How a nanobody sits on a STAS/SEC14 domain, one mutation at a time

The target here is a STAS/SEC14 domain-containing protein from Myxococcota, and the binder is a 114-residue nanobody. Nothing in this account was tested at the bench: the structures and the effects on binding are all a model's predictions.

Target sequence: MALRARFQGHLDAAEGARAADAFAERLAEATPPVAVIFDVREMSGYDSGARKAWQERLWPLRKRIASIRLRGGTPIVRMGGTTLGMLLGIRVHTE

Starting nanobody: QVQLVESGGGLVQAEGSLRLSCLVSGDVFDLYNIGWYRQAPGKQREFVARIVGSTFLEYADSVRGRFTISKDNSKKTLYLQMGSLQPEDTAVYYCRLISGGTYWGQGTQVTVSS

Numbering runs straight along each chain as shown, so the nanobody positions don't follow an antibody numbering scheme.

In the starting model, the nanobody leans on the target mostly through CDR2, the stretch around positions 50 to 58. This segment runs beside the target's edge strand (A2 to Q8), and backbone hydrogen bonds link binder T55 to target Q8 and binder L57 to target R6. Binder F56 sits among target A5, F7, A19, F23 and W54, a mostly greasy patch made by strand and helices. Around it is a ring of charge. Binder R50 and R96 (CDR3) both pair with target E25, binder E58 pairs with target R26, and framework D61 pairs with target R4. Framework R64 also lies against R4, although both are positive. At the other end, CDR1 contributes Y32, which rests on target R18, and V52 touches the same arginine. S54 uses its backbone to hydrogen-bond target Q8 and E15, and T55 also reaches E15.

The first step combined three CDR2 mutations, G53N, F56L and L57M. G53 made only marginal contact with target E15, F56 filled the greasy patch, and L57 lay against target R6 and Q8 while its backbone bonded to R6. The triple mutant ranked far lower than the starting design, which remained the running best. The model couldn't settle on a trustworthy placement, so there are no new contacts to read. A smaller, non-aromatic residue at 56 may have contributed, but the three changes can't be separated here.

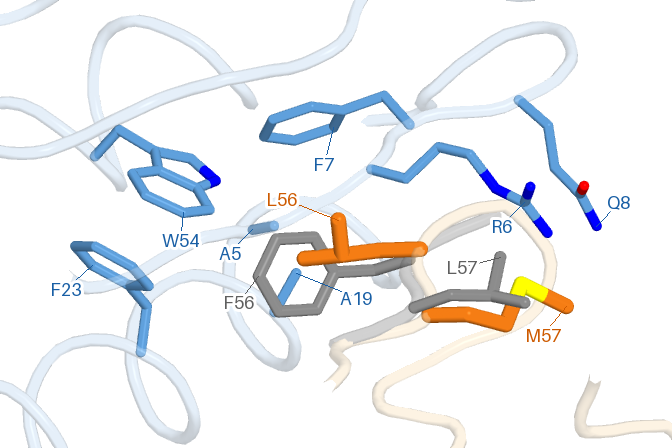
F56L and L57M laid onto the earlier design's pose, with the old side chains in gray, the new ones in orange and target residues, including A5, F7, F23, W54, R6 and Q8, in blue. The close-ups each come from a single predicted structure, whose polar contacts are dashed; some don't hold up in repeat predictions, and the text doesn't count them.

Next came S54R alone. S54 met the target through backbone hydrogen bonds to Q8 and E15. The calculation placed the mutant about level with the running best, and the mutation was not kept. R54 made the same two backbone bonds, which probably explains the small effect: a bond made by the backbone can survive a change of side chain.

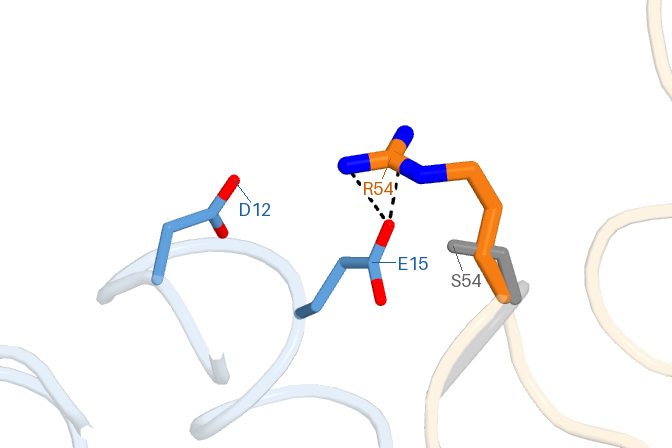
S54R near target residues D12 and E15.

The third step was L57F. The leucine lay against target R6 and Q8, with a backbone-to-backbone hydrogen bond to R6. This mutation was favored by the calculation and ranked higher, so F57 was carried forward into the new running best. Its listed contacts were the same as the leucine's, and neighboring E58 lost its touch on target A5. The contacts therefore don't explain the gain, though a larger aromatic face over R6 and Q8 is a reasonable guess.

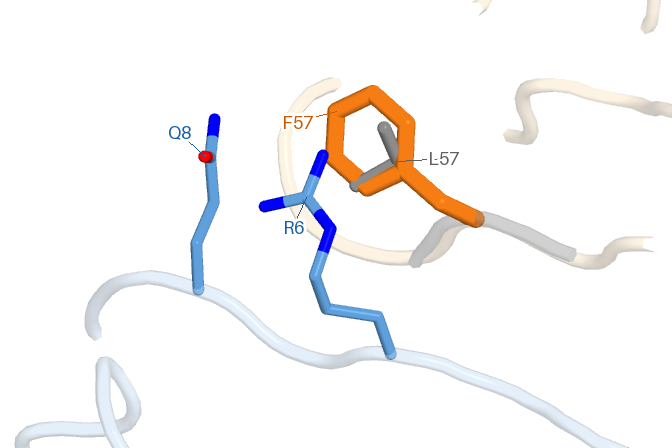
L57F beside target residues R6 and Q8.

With F57 in place, E58W was tried. E58 lay against target R26 and formed a salt bridge with it. The result was a near tie with the running best, and E58 stayed. W58 gave up the charge pair but covered target A5 and R26. Around it, V52 gained contact with A22 and T55 with L11, while F47 left R26 and R50 lost both its packing and its hydrogen bond at A22. Added nonpolar contact may have offset the lost charge and polar contacts.

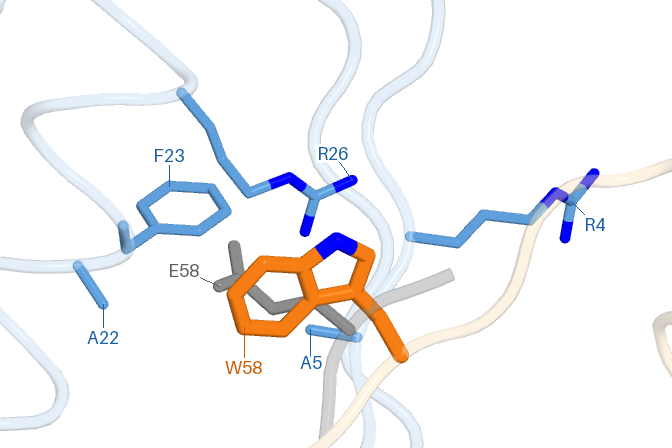
E58W near target residues R4, A5, A22, F23 and R26.

S54R was then tried again, now alongside F57. In this background S54 had the two backbone bonds to target Q8 and E15, plus a side-chain hydrogen bond to E15. Again the modelled interface was essentially unchanged in rank, and S54 was retained. The arginine kept the backbone bonds and lost the side-chain one, so that extra bond seems to have counted for little.

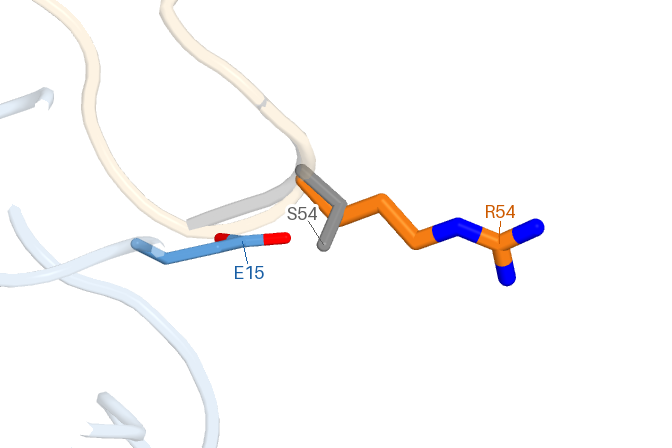
S54R next to target residue E15, in the F57 background.

The following step changed three positions at once: R50V, F57W and R96N. R50 paired with target E25 and also contacted A22, R96 paired with E25 too, and F57 covered R6 and Q8. The triple mutant ranked far lower than the running best and was dropped. Neither V50 nor N96 held a lasting contact with the target. W57 kept the backbone bond to R6 but covered only Q8. Elsewhere, Y37 gained a hydrogen bond to R26, while S54 lost its backbone bond to Q8 and its side-chain bond to E15, and E58 lost its salt bridge. Leaving the acidic E25 without either positive partner is a likely part of the problem, though F57W can't be excluded.

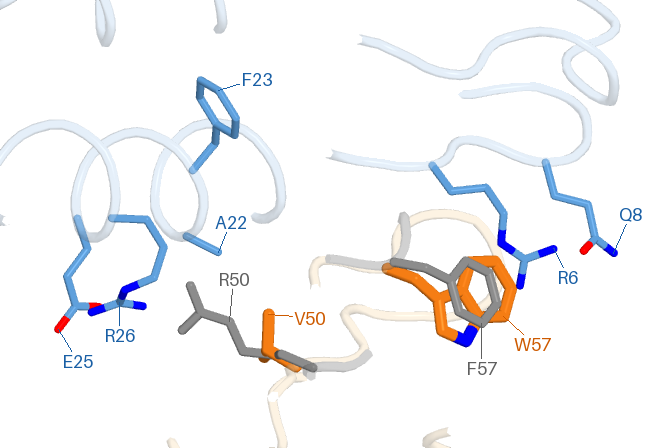
F57W and R50V near target residues R6, Q8, A22, F23, E25 and R26.

E58Y came next, on its own. The residue it replaced was the glutamate bound to target R26 by charge and packing. Here the modelled interface deteriorated badly, ranking far below the running best, and E58 stayed. No reliable placement emerged, so the new contacts are unknown. Losing the charge can't be the whole story, because E58W lost it too and came out level. The data leave this one unexplained.

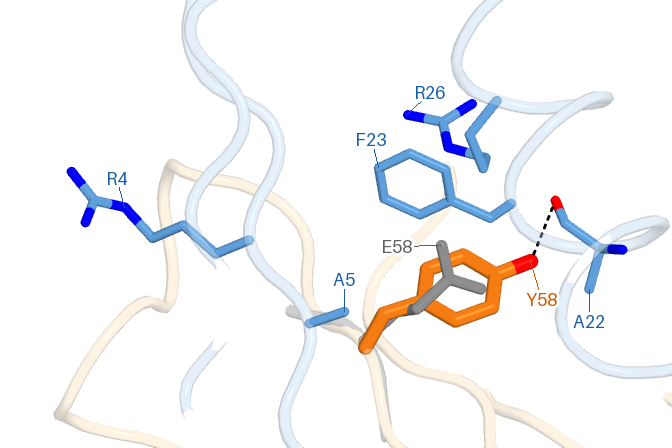
E58Y near target residues R4, A5, A22, F23 and R26.

The eighth step joined Y32F, S54R and F57Y. Y32 rested on target R18, S54 held Q8 and E15, and F57 covered R6 and Q8. The combination was disfavored by the calculation, ranking lower than the running best, and none of it was carried forward. Yet the contacts looked much alike: F32 touched both E15 and R18, R54 kept its backbone bonds but not the side-chain bond to E15, and Y57 matched F57. Nothing in that list accounts for the drop, and no single mutation can be blamed.

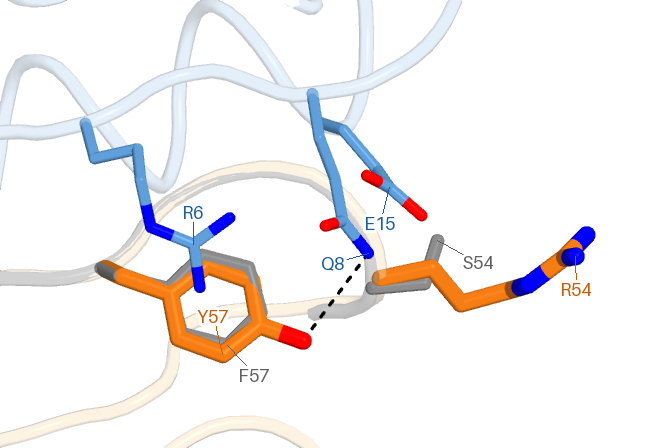
F57Y and S54R near target residues R6, Q8 and E15.

Then position 32 was changed alone, with Y32D. The tyrosine's only partner was target R18. The mutant ranked higher than the running best, so D32 joined F57 in the design carried forward. D32 still lay against R18 and now formed a salt bridge with it. V52 also picked up A19, and T55 gained packing on Q8 and a backbone hydrogen bond to E15. An acid facing an arginine is a plausible source of the improvement.

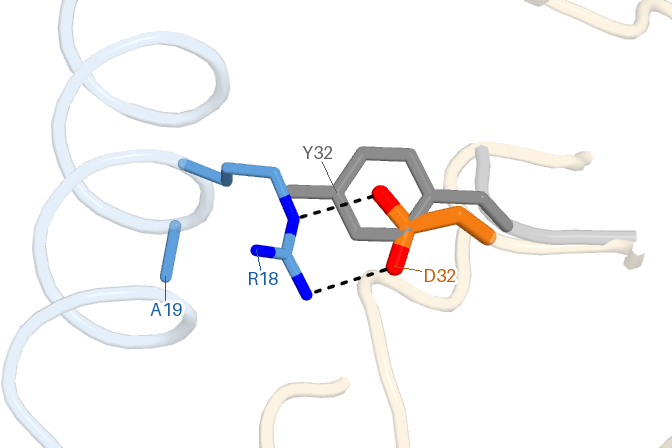
Y32D near target residues R18 and A19.

Another triple followed: T55I, F57L and R96K. By now T55 was bonded to target Q8 and E15 and touched both, F57 covered R6 and Q8, and R96 paired with E25. The modelled interface came out far worse than the running best, and all three mutations were discarded. I55 kept the backbone link to Q8 and touched Q8 and L11, but lost every contact with E15. L57 kept the phenylalanine's listed contacts. K96, though also positive, made no lasting contact with E25. V52 lost A19, S54 its backbone bond to Q8, and E58 its touch on F23. Fewer polar contacts to the target's two acids may be part of the reason, but the mutations weren't separated.

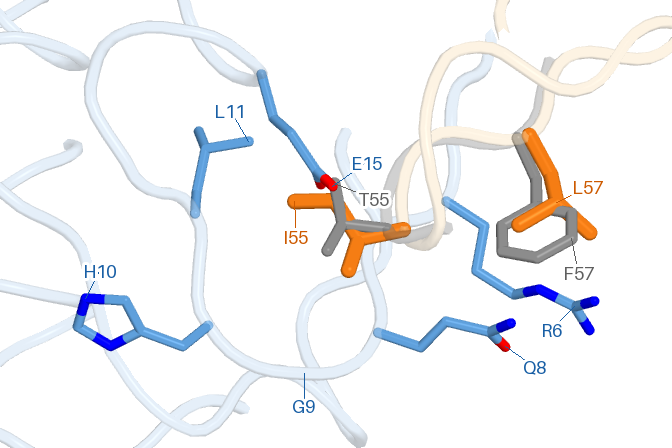
T55I and F57L near target residues R6, Q8, G9, H10, L11 and E15.

L31V was a quieter test in CDR1. L31 had no lasting contact with the target. Nothing much moved: the mutant ranked about the same as the running best, and L31 stayed for the time being. V31 made no lasting contact either, so there was little for the swap to gain or lose.

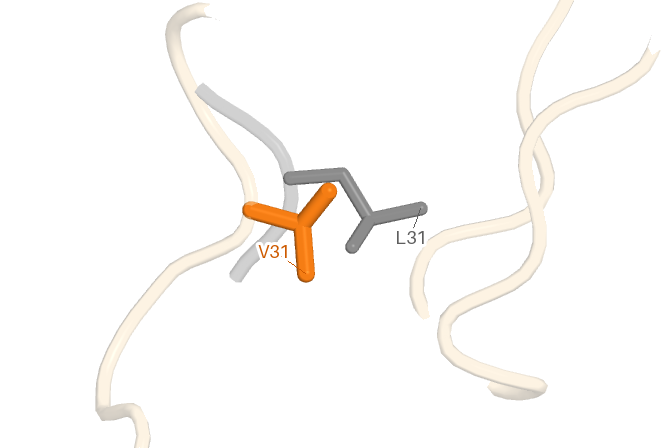
L31V, with no target residue close enough to be drawn.

The next step placed L31V together with N33A and F57Y. L31 was free of the target, N33 only grazed A22, and F57 covered R6 and Q8. Together they ranked higher than the running best, and V31, A33 and Y57 were all carried forward with D32. V31 now lay against R18, A33 touched nothing, and Y57 kept the phenylalanine's contacts while adding a hydrogen bond to Q8. There were losses too: D32 no longer contacted R18, and T55 no longer packed against Q8. The tyrosine's added polar contact may have helped, but N33A and F57Y were never tested apart in this background, so the credit stays shared.

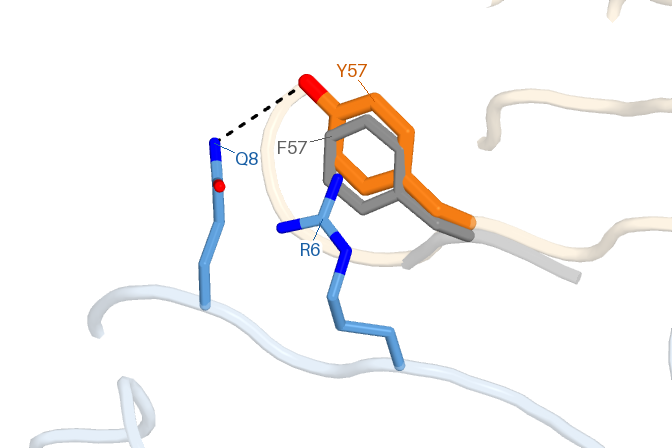
F57Y beside target residues R6 and Q8.

F56L was then tested by itself. F56 sat among target A5, F7, A19, F23 and W54. The mutant ranked lower than the running best, and the phenylalanine was kept. L56 still met A5, F7 and A19 but lost F23 and W54. R50 moved against R26, a like-charged neighbor, and T55 gained L11. The smaller, non-aromatic side chain probably leaves the greasy patch less well covered.

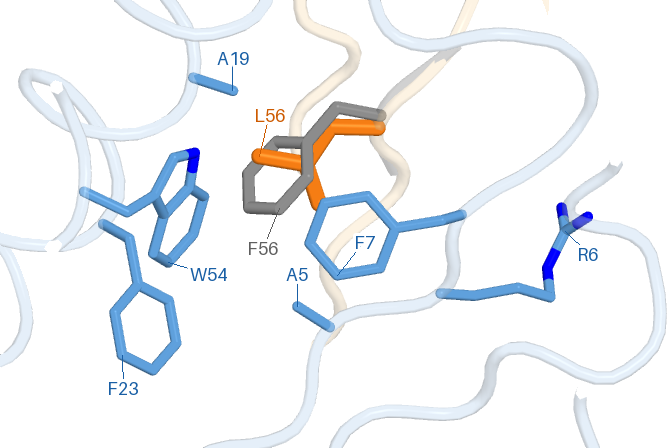
F56L among target residues A5, R6, F7, A19, F23 and W54.

R50H went next. R50 paired with target E25, packed against A22 and hydrogen-bonded to A22's backbone. The calculation called it a near draw with the running best, and R50 stayed. H50 kept only the packing on A22, while T55 gained L11 and E58 gained F23. Since R96 still paired with E25, that acid was not left alone, which may be why the loss was tolerated.

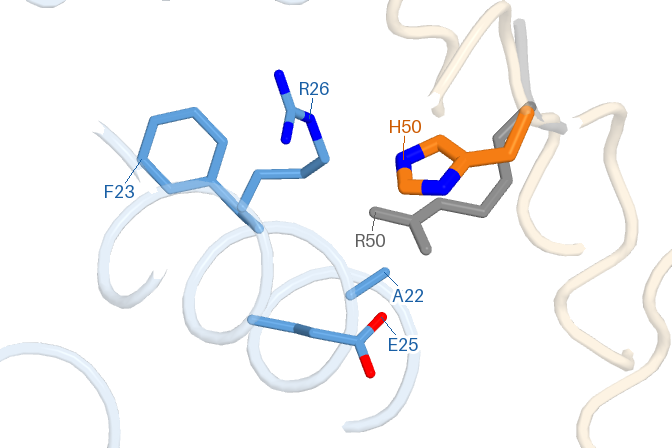
R50H near target residues A22, F23, E25 and R26.

T55V followed. T55 had its backbone-to-backbone bond with target Q8 and a side-chain hydrogen bond to E15. The mutant finished roughly even with the running best and was not adopted. V55 kept the backbone bond and lay against L11 and E15 in place of the side-chain bond. V31 gained E15, S54 lost its backbone bond to E15, and E58 kept its salt bridge to R26 but not its packing. Nonpolar contact may have made up for the missing polar one.

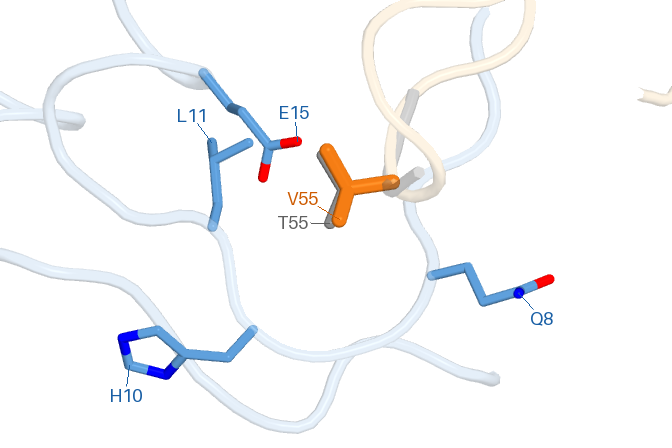
T55V near target residues Q8, H10, L11 and E15.

The sixteenth step combined V31I, T55N and Y57L. V31 lay against target R18, T55 bonded to Q8 and E15, and Y57 covered R6 and Q8 with a hydrogen bond to Q8. The trio ranked lower than the running best, so V31, T55 and Y57 all remained. I31 lost its target contact, although D32 regained packing on R18. N55 gained contacts, including a hydrogen bond to H10's backbone and both backbone and side-chain bonds to E15. L57 kept its packing and backbone bond, but as a nonpolar residue it couldn't replace the tyrosine's hydrogen bond to Q8. That loss may have contributed; the trio can't be untangled further.

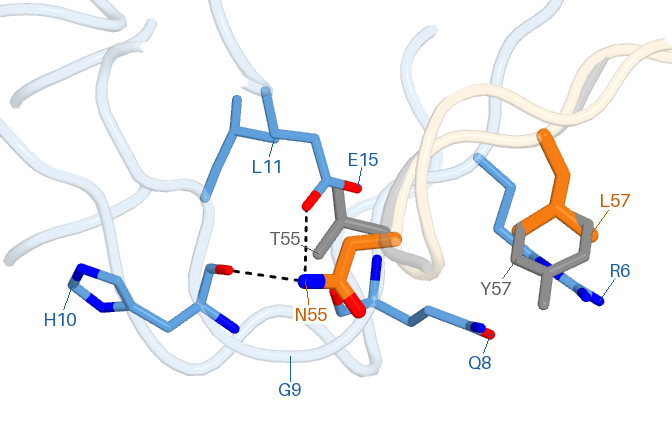
T55N and Y57L near target residues R6, Q8, G9, H10, L11 and E15.

V31Y put a large aromatic residue where V31 had rested on target R18. The two designs ranked about the same, and V31 stayed. Y31 reached A14, E15 and R18, D32 recovered its salt bridge with R18, and T55 gained Q8 and L11, while E58 lost its packing on R26. On paper that is a richer interface, yet the ranking didn't follow, and the contacts don't say why.

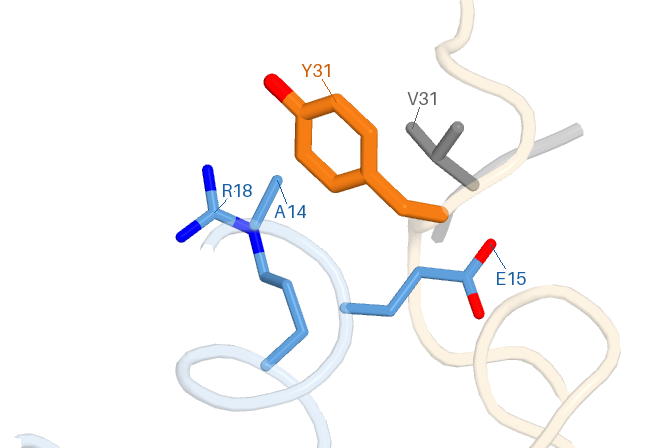
V31Y near target residues A14, E15 and R18.

Position 56 came up again with F56S. The phenylalanine still had the same five partners, A5, F7, A19, F23 and W54. The serine mutant ranked far lower than the running best, so F56 was retained. The model found no placement it could trust. A small polar side chain is a poor substitute for an aromatic one in greasy surroundings, which fits the size of the fall.

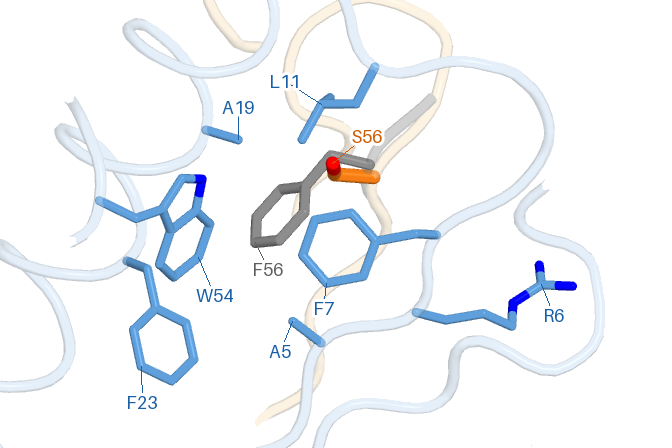
F56S among target residues A5, R6, F7, L11, A19, F23 and W54.

The last step was F56M, Y57W and E58D together. F56 filled the greasy patch, Y57 covered R6 and Q8 with its extra hydrogen bond, and E58 paired with R26. The triple mutant was strongly disfavored, ranking far below the running best, and was set aside. M56 kept A5, F7, A19 and W54 but lost F23. W57 kept the backbone bond to R6 and packing on Q8, but lost its packing on R6 and the hydrogen bond. D58 held the salt bridge and touched A5. R50 drew close to like-charged R26, T55 gained L11, and S54 lost its backbone bond to Q8. Poorer coverage by 56 and 57 may be to blame, in unknown shares.

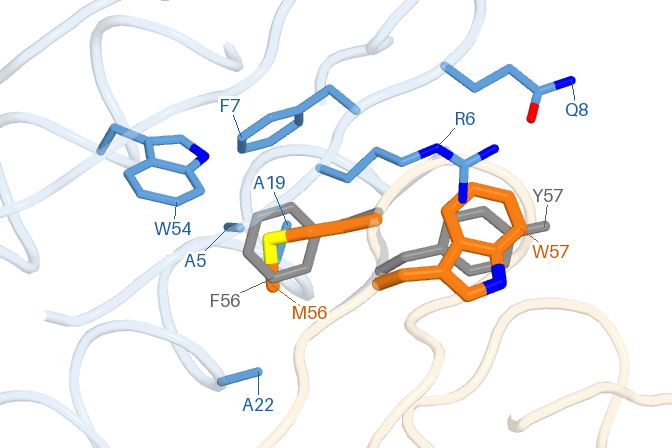
F56M and Y57W near target residues A5, R6, F7, Q8, A19, A22 and W54.

The overall best was therefore the design from the twelfth step, which differs from the start by L31V, Y32D, N33A and L57Y. It ranked far higher than the starting nanobody, and the model was confident in its predicted interface.

Final nanobody: QVQLVESGGGLVQAEGSLRLSCLVSGDVFDVDAIGWYRQAPGKQREFVARIVGSTFYEYADSVRGRFTISKDNSKKTLYLQMGSLQPEDTAVYYCRLISGGTYWGQGTQVTVSS

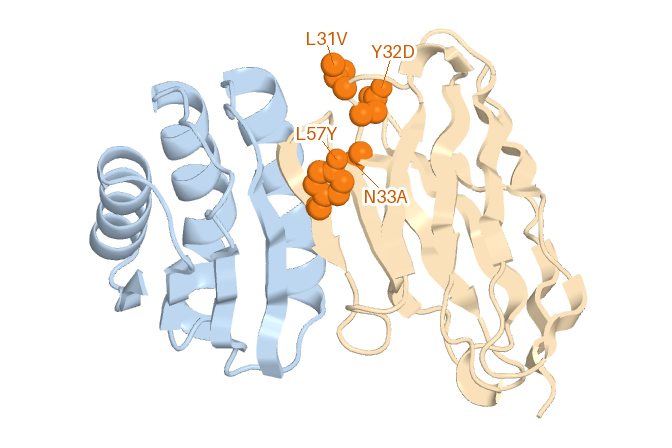
The whole final complex, with the target in pale blue, the binder in pale orange and the side chains that differ from the start shown as orange spheres.

So what does this target seem to want from a binder? The predictions favor, above all, a phenylalanine at 56 to fill the patch between A5, F7, A19, F23 and W54. Leucine alone ranked lower, serine alone far lower, and methionine appeared only in a failed combination. Small or polar side chains look like the ones to avoid there.

At 57, beside R6 and Q8, they favor an aromatic residue. Phenylalanine beat leucine in a clean comparison. Tyrosine is in the best design, but it arrived with other mutations and also appeared in a combination that ranked lower. Tryptophan occurred only in combinations that did badly, so bigger isn't clearly better.

For E25, keeping at least one arginine partner looks sensible. R50H was tolerated while R96 remained, and losing both partners accompanied a large drop. R96 was never changed alone, so its own weight is uncertain. At 58, glutamate is the safe choice opposite R26: tryptophan came out level, but tyrosine did very poorly for reasons the contacts don't show.

In CDR1, aspartate at 32 suits the positive R18, although that salt bridge is absent from the final model's contacts. Position 31 tolerated valine and tyrosine. At 54 and 55 much of the hold comes from the backbone, and the single swaps S54R and T55V changed little, so these are places to vary gently while preserving the strand-like pairing with Q8. D61 and R64, near R4, were never tested. Finally, a longer contact list did not reliably mean a higher rank, so it's worth testing mutations singly before trusting a tidy explanation.